# Side-chain swaps in a minibinder against a DUF192 protein

The target was the DUF192 domain-containing protein from Omnitrophica WOR_2 bacterium GWA2_47_8.

Target sequence: MKILNLTKNTVIASDVKIADTLATRGVGLLNRRIITEDQALIIKPCQSIHMFFMRFPIDVIFVNAENNVEGIVADIKPFQLSPIFFKASYAIELKSGRIRTTKTRVGDRISLAS

Starting binder sequence: MTEEEMKEMMRPEFKKGIENWEKEGHLGYSLEQLANAMAKAALDYFFAQGEDDAELLKRLAKEVFEEVLQ

Computed backbone of the complex, before any changes:
């Protein structure tokens, strides 16, 4: 699965996992020292995230049910909370810096492609 | 892992998390929402470490949260 930013014509990630249970979410990022540029974790449903027990910062893209970017939180650090994005349907967790390098902004169109 | 070992791992996370929440103007989270987020974070973390007792973890998280908050 790939995550595409159709508005900017960039690839957000090409190694994508979906976490929709406590077990899969916990095993995902918590057990890693680093996330690669190609990796993403989709958390669905999700309107906010926490960084408790996290060991490194990440980028987060919040996306609504119409696949438009509802919010972005760049370089969120351990021990922090994101704002609550009440219109968000899911979140995309990425290596820190990916929002900038993919030029992703609020309002951009996201595609989840096989 | 023992209960006390788990609580020792929670304490610095919860303390720093509460400090950041207060410093950032609460970010729209009530105290109860913060407590729920911290309890959920603890469950996720300790399940990944091989623990499997959700009710125990919820109790420990509540105890640590109240302890840190005073």
């Amino acid at each position: 699965m790939k995550i595409l930013n159709l508005t900017k014509n960039t690839v957000i990630a090409s190694d994508v996992k979906i976490a929709d249970t406590l077990a899969t979410r916990g095993v995902g990022l918590l057990n890693r020292r680093i996330i690669t540029e190609d990796q993403a974790l989709i958390i669905k449903p999700c309107q906010s995230i926490h960084m408790f027990f996290m060991r490194f910062p990440i980028d987060v893209i919040f996306v609504n049910a119409e696949n438009n970017v509802e919010g972005i939180v760049a370089d969120i650090k351990p021990f922090q909370l994101s704002p609550i994005f009440f219109k968000a349907s899911y979140a995309i967790e990425l290596k820190s810096g990916r929002i900038r390098t993919t030029k992703t902004r609020v309002g951009d169109r996201i595609s989840l492609a096989s | 892992m023992t209960e006390e070992e788990m609580k020792e791992m929670m304490r610095p996370e919860f303390k720093k998390g509460i400090e950041n929440w207060e410093k950032e103007g609460h970010l729209g989270y009530s105290l109860e929402q913060l407590a729920n987020a911290m309890a959920k974070a603890a469950l996720d973390y300790f399940f990944a470490q091989g623990e499997d007792d959700a009710e125990l973890l919820k109790r420990l998280a509540k105890e640590v949260f109240e302890e840190v908050l005073q």

All structures here were modeled, so every effect on binding is a prediction rather than a measurement.

## 1. Binder positions 28 and 44

The first mutant had glutamate in place of Gly28 and histidine in place of Asp44. The glycine had grazed target Ile84, and the aspartate target Arg25, Gly26, Leu30 and His50. Predicted affinity hardly moved, and the starting design remained the current lead. His44 lay against target Leu22 and Arg25, while Glu28 found no lasting partner.

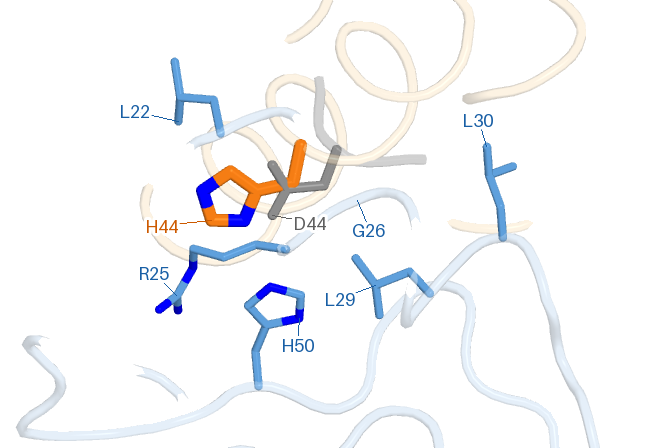
Histidine (orange) in place of Asp44 (gray), with target residues in blue, including Leu22 and Arg25. Here and below, any dashes link polar atoms that lie close in one sampled model; only those that persist from model to model count as bonds in the text.

## 2. Binder positions 20 and 42

Glutamine went in place of Asn20, which had hydrogen-bonded to the backbone of target Phe79, and phenylalanine in place of Ala42, which had rested on target Phe53. Predicted affinity fell sharply. No reliable binding pose emerged, leaving crowding by the new ring as only a possible explanation.

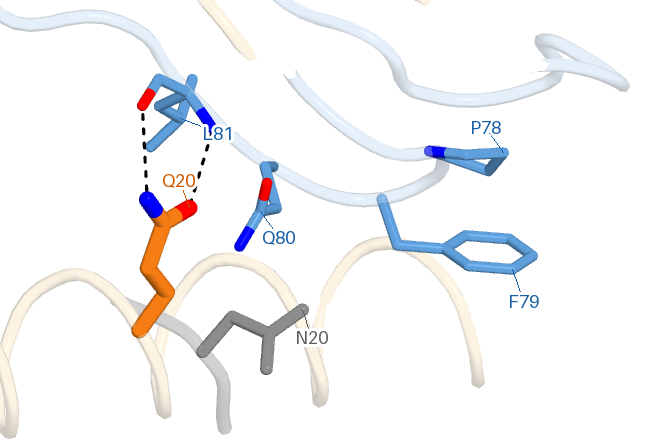
Glutamine in place of Asn20, near target Phe79, Gln80 and Leu81.

## 3. Binder positions 29 and 38

This mutant carried histidine in place of Tyr29 and leucine in place of Met38. The loop tyrosine had touched target Leu81 and Ile84 and hydrogen-bonded to target Ser48 and the Ser82 backbone; the methionine had met target Phe52.

The pair was predicted to boost binding, and the mutant became the current lead. Of those contacts only the Ser48 bond disappeared. Binder Leu27 gained target Pro83, while binder Ala48 left target Gly26. The smaller ring may have let the loop settle, though either swap could have been responsible.

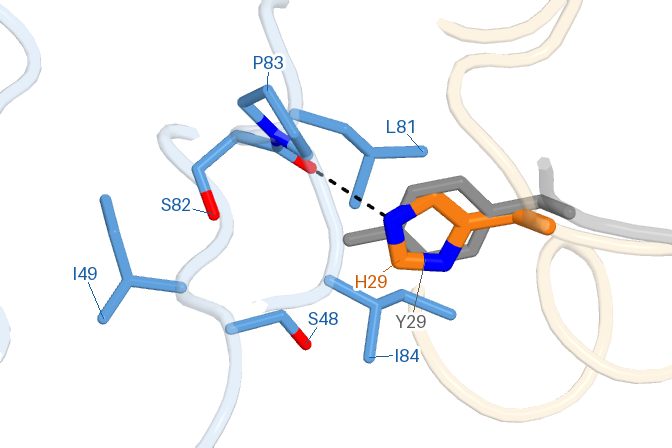
Histidine in place of Tyr29, near target Ser48, Leu81, Ser82 and Ile84.

## 4. Binder positions 12 and 13

The first helix received phenylalanine in place of Pro12 and aspartate in place of Glu13. The proline had skimmed target Phe79; the glutamate had touched target Phe53 and Phe79 and hydrogen-bonded to the former's backbone. The swaps were expected to reduce affinity and were dropped. Asp13 kept those interactions and added a salt bridge to target Arg55, while Phe12 leaned on target Phe79, so the contacts did not explain the decline.

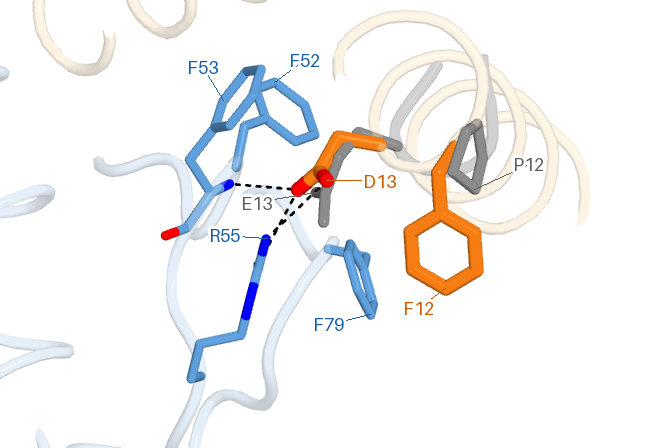
Phenylalanine in place of Pro12 and aspartate in place of Glu13, near target Phe53, Arg55 and Phe79.

## 5. Binder positions 9, 13 and 16

Threonine went in place of Met9, glutamine in place of Glu13 and histidine in place of Lys16. On the target, the methionine had brushed Phe53, the glutamate had spanned Phe53 and Phe79, and the lysine had met Phe79.

Predicted affinity rose, and all three swaps entered the current lead. Their contacts persisted, including the bond to the target Phe53 backbone, although binder Glu24 lost a hydrogen bond to target Gln80. Less charge beside the aromatic rings may have eased burial.

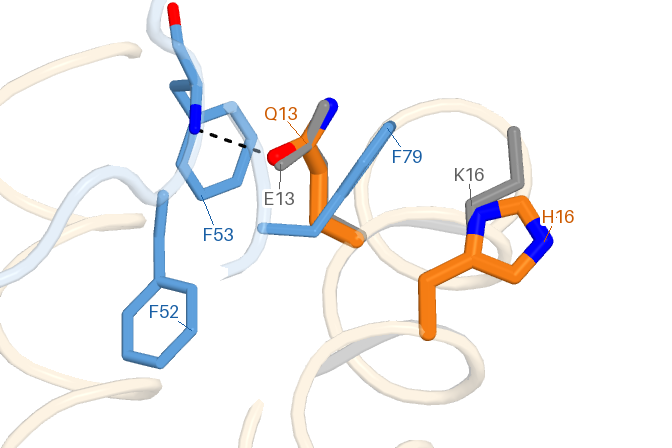
Glutamine in place of Glu13 and histidine in place of Lys16, near target Phe53 and Phe79.

## 6. Binder positions 33 and 41

The second helix took tryptophan in place of Gln33, which had grazed target Ile84, and histidine in place of Ala41, which had nestled against target His50, Phe52 and Phe53. This was predicted to diminish binding greatly. The complex could not be modeled convincingly, perhaps because position 41 lacked room for a ring.

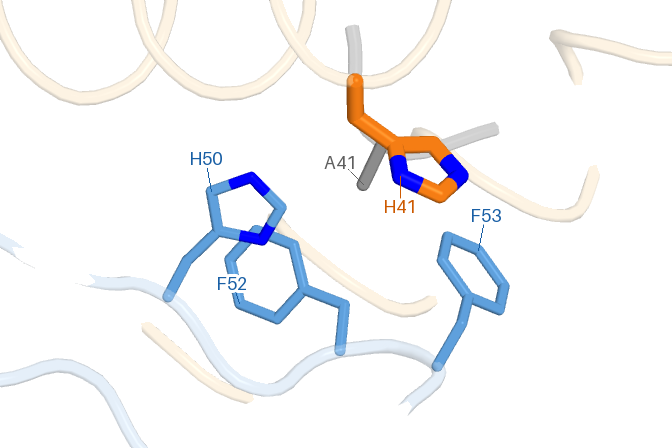
Histidine in place of Ala41, near target His50, Phe52 and Phe53.

## 7. Binder positions 20 and 37

Histidine stood in place of Asn20, the partner of the target Phe79 backbone, and isoleucine in place of Ala37, which had scarcely reached target His50 and Phe52. The combination was expected to enhance affinity and became the current lead.

His20 lay against target Gln80 and Leu81, hydrogen-bonding to the latter's backbone, and Ile37 covered target His50, Phe52 and Leu81. Binder Leu27 gained contact with target Leu81 and a backbone hydrogen bond to target Ile84, while binder Leu34 withdrew from target Phe52. Fuller hydrophobic packing and a better anchored loop plausibly both helped.

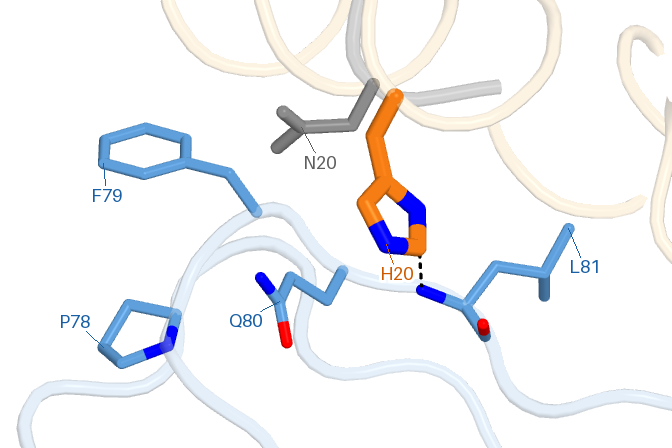
Histidine in place of Asn20, near target Phe79, Gln80 and Leu81.

## 8. Binder positions 32 and 52

Lysine went in place of Glu32 and threonine in place of Asp52, neither of which had consistently touched the target. Predicted affinity was essentially unchanged, and the current lead stayed. The new residues also lay off the interface, probably explaining why their altered charge mattered little.

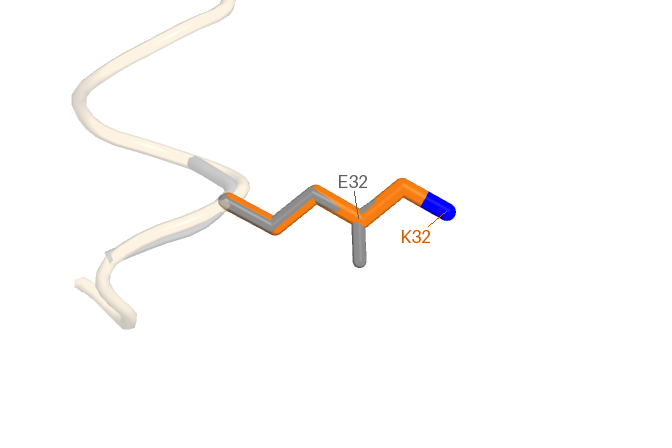
Lysine in place of Glu32, with no target residue close enough to show.

## 9. Binder positions 20 and 41

This mutant had arginine in place of His20, which had engaged target Gln80 and Leu81, and phenylalanine in place of Ala41, which had abutted target Phe52 and Phe53. Predicted affinity fell steeply, and no dependable pose was found. Crowding at position 41 was again plausible, though losing His20 could also have mattered.

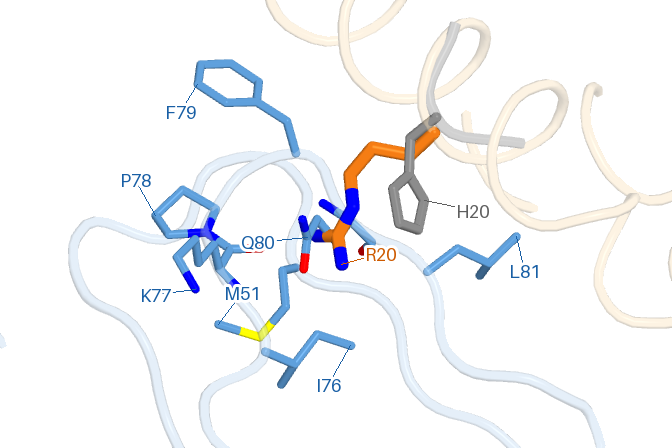
Arginine in place of His20, overlaid on the current lead's pose near target Phe79, Gln80 and Leu81.

## 10. Binder positions 40 and 44

Tryptophan was put in place of Lys40 and glutamate in place of Asp44. Both originals had touched target Gly26, the lysine only faintly. The mutant was predicted to diminish binding. Both new side chains met target Leu22 instead, and binder Leu27 lost its backbone bond to target Ile84, suggesting an unhelpful shift of the binder.

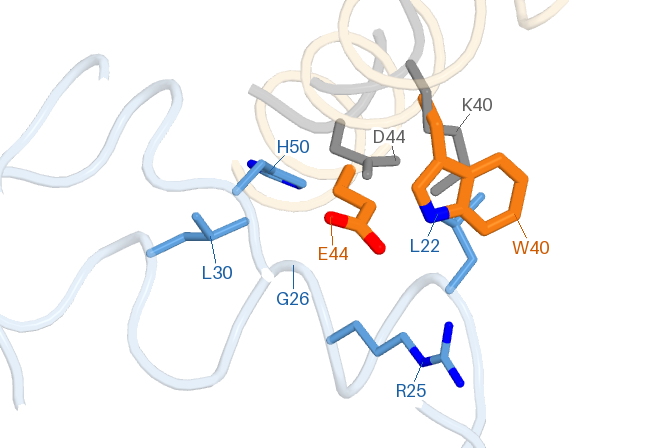
Tryptophan in place of Lys40 and glutamate in place of Asp44, near target Leu22 and Gly26.

## 11. Binder positions 27, 34 and 37

The swaps were tyrosine in place of Leu27, isoleucine in place of Leu34 and aspartate in place of Ile37. Leu27 had lined target residues 81–84, Leu34 had grazed target Leu81, and Ile37 had covered target His50, Phe52 and Leu81. A large fall in predicted affinity followed. Tyr27 preserved the loop contacts and Ile34 reached target Phe52, but Asp37 lost target Leu81. Burying a carboxylate against this largely nonpolar patch was the likeliest cost.

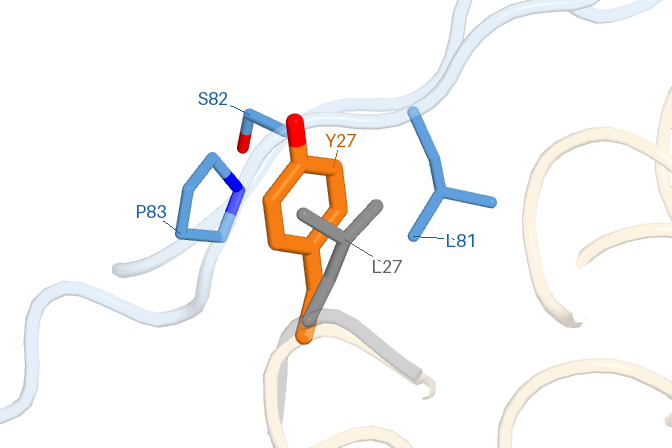
Tyrosine in place of Leu27, near target Leu81, Ser82 and Pro83.

## 12. Binder positions 27 and 42

Phenylalanine went in place of Leu27, which had lain along target residues 81–84, and glycine in place of Ala42, the neighbor of target Phe53. Together they were expected to reduce affinity severely. Phe27 and binder His20 both lost target Leu81, the backbone bond to target Ile84 vanished, and Gly42 hardly reached target Phe53. Both patches apparently loosened, and glycine may also have destabilized the helix.

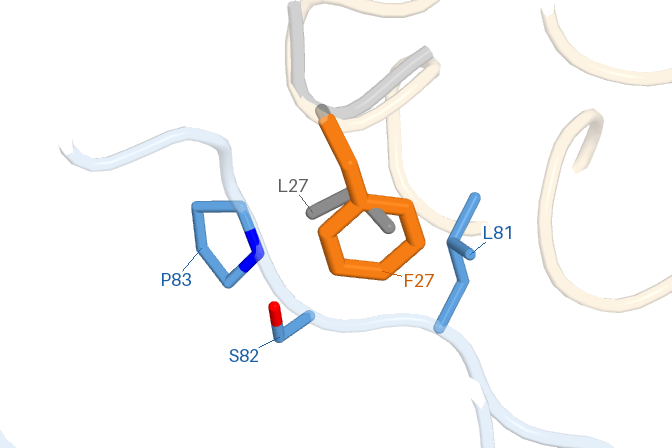
Phenylalanine in place of Leu27, near target Leu81, Ser82 and Pro83.

## 13. Binder positions 29 and 42

Phenylalanine stood in place of both His29 and Ala42. The histidine had touched target Leu81 and Ile84 and bonded to the target Ser82 backbone; the alanine had met target Phe53. Predicted affinity fell far below the current lead's. Phe29, whose ring cannot make that hydrogen bond, retained only target Ile84, and binder His20 lost its bond too. Phe42 merely brushed target Phe53, suggesting a poor fit.

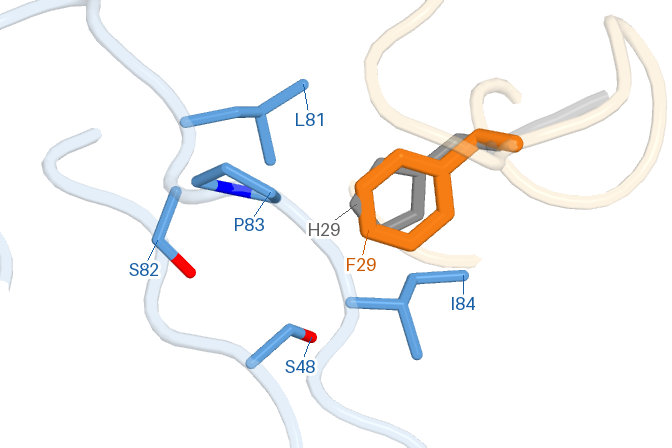
Phenylalanine in place of His29, near target Leu81, Ser82 and Ile84.

## 14. Binder positions 13 and 42

Glutamate returned in place of Gln13, which had spanned target Phe53 and Phe79, alongside aspartate in place of Ala42, which had touched target Phe53. The pair was predicted to diminish binding substantially. Contacts were unchanged and offered no explanation, though two negative charges beside one aromatic ring were probably costly to strip of water.

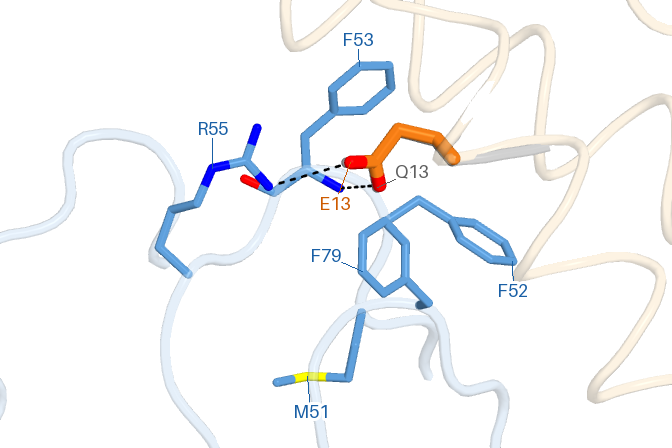
Glutamate in place of Gln13, near target Phe53, Arg55 and Phe79.

## 15. Binder positions 12, 17 and 42

This mutant combined alanine in place of Pro12, serine in place of Gly17 and lysine in place of Ala42. On the target, the proline had skimmed Phe79, the glycine had skimmed Phe52 and Phe79, and the original alanine had rested on Phe53. Predicted affinity fell heavily. The pose was uncertain, but a long, charged lysine may not have fitted where a methyl group had.

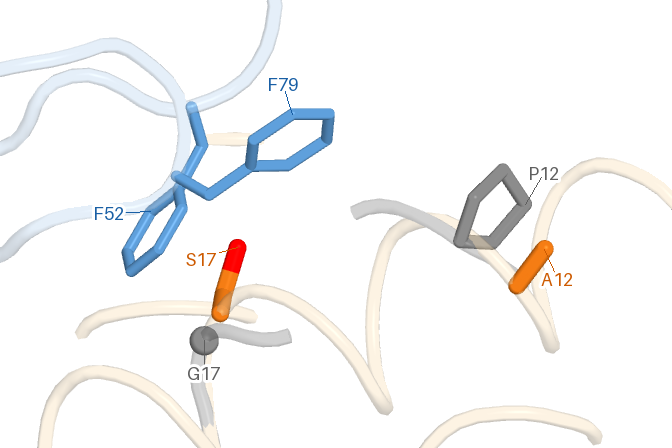
Alanine in place of Pro12 and serine in place of Gly17, overlaid on the current lead's pose near target Phe52 and Phe79.

## 16. Binder positions 29 and 37

Alanine went in place of His29, which had held target Leu81, Ser82 and Ile84, and leucine in place of Ile37, which had covered target His50, Phe52 and Leu81. The swaps were expected to reduce affinity greatly. Ala29 made no persistent contact, Leu37 missed target Leu81, and binder Leu27 lost its backbone bond to target Ile84. Removing the histidine ring likely loosened the loop.

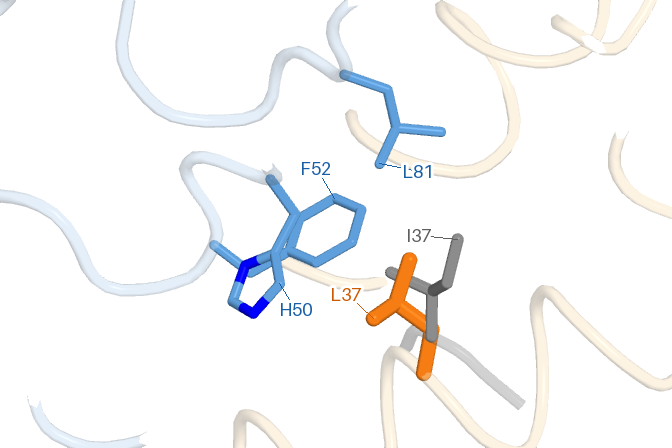
Leucine in place of Ile37, near target His50, Phe52 and Leu81.

## 17. Binder positions 34 and 42

Glutamate was put in place of Leu34, which had lightly touched target Leu81, and glutamine in place of Ala42, which had sat against target Phe53. Predicted affinity fell sharply, with no trustworthy pose to inspect. Either polar side chain could have disturbed the nonpolar packing.

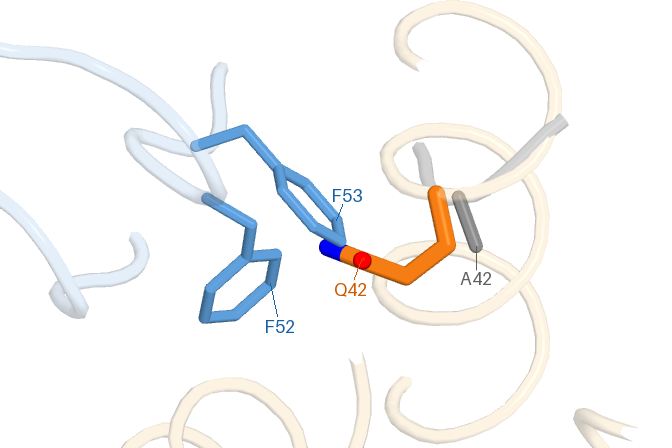
Glutamine in place of Ala42, overlaid on the current lead's pose near target Phe52 and Phe53.

## 18. Binder positions 13, 27 and 42

Methionine went in place of Gln13, and phenylalanine in place of both Leu27 and Ala42. On the target, these had respectively contacted Phe53 and Phe79, residues 81–84, and Phe53. The mutant was predicted to diminish binding severely and could not be placed reliably. Added bulk and the loss of glutamine's hydrogen-bonding amide were both possible causes.

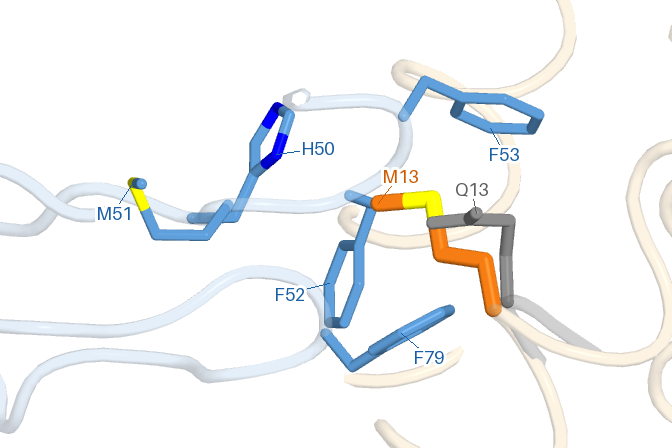
Methionine in place of Gln13, overlaid on the current lead's pose near target Phe53 and Phe79.

## 19. Binder positions 13, 16 and 45

Histidine stood in place of Gln13, and leucine in place of both His16 and Tyr45. His16 had touched target Phe79, Tyr45 target Phe53, and Gln13 both. Predicted affinity fell by a wide margin. All three positions kept their packing partners, but His13 lacked the hydrogen bond to the target Phe53 backbone. That loss, or the removal of rings at 16 and 45, may have been responsible.

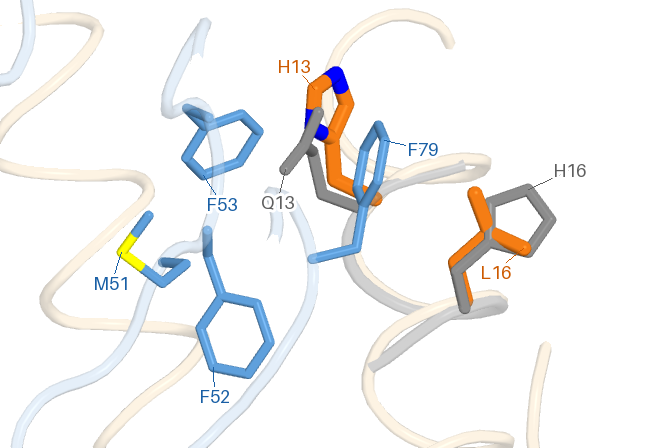
Histidine in place of Gln13 and leucine in place of His16, near target Phe53 and Phe79.

## What the predictions favored

Mutant 7 was the best overall, with predicted affinity far above that of the starting binder. It had accumulated Thr9, Gln13, His16, His20, His29, Ile37 and Leu38.

Final binder sequence: MTEEEMKETMRPQFKHGIEHWEKEGHLGHSLEQLANILAKAALDYFFAQGEDDAELLKRLAKEVFEEVLQ

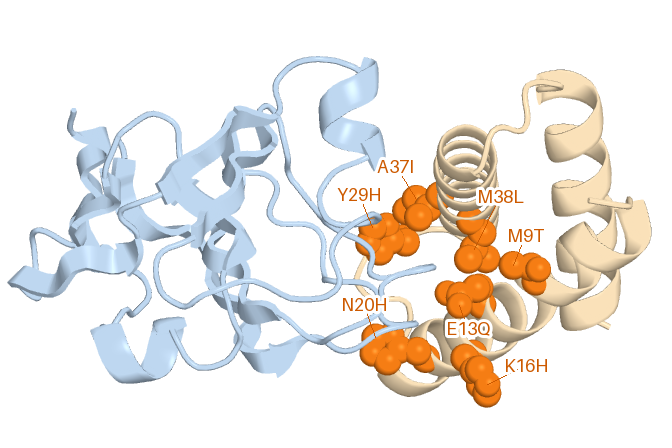
The final complex, with the target pale blue, the binder pale orange and side chains that differ from the start as orange spheres.

The predictions favored a binder that covered the target's hydrophobic loop residues while hydrogen-bonding to their backbone. Binder Gln13, His20 and His29 supplied largely uncharged, polar side chains for the backbones of target Phe53, Leu81 and Ser82, and binder Leu27 paired its own backbone with that of target Ile84. Aliphatic Ile37 and Leu38 of the binder covered target Phe52, while the rings of binder His16 and Tyr45 met target Phe79 and Phe53.

Alanine was favored at binder positions 41 and 42: every mutant that replaced either fared much worse, although no swap was ever tested alone. The predictions argued against bulk at either position, glycine at 42, charge at 37 or 42, and giving up hydrogen bonds to the target backbone. Extra contact with target Leu22 or Arg55 brought no predicted gain.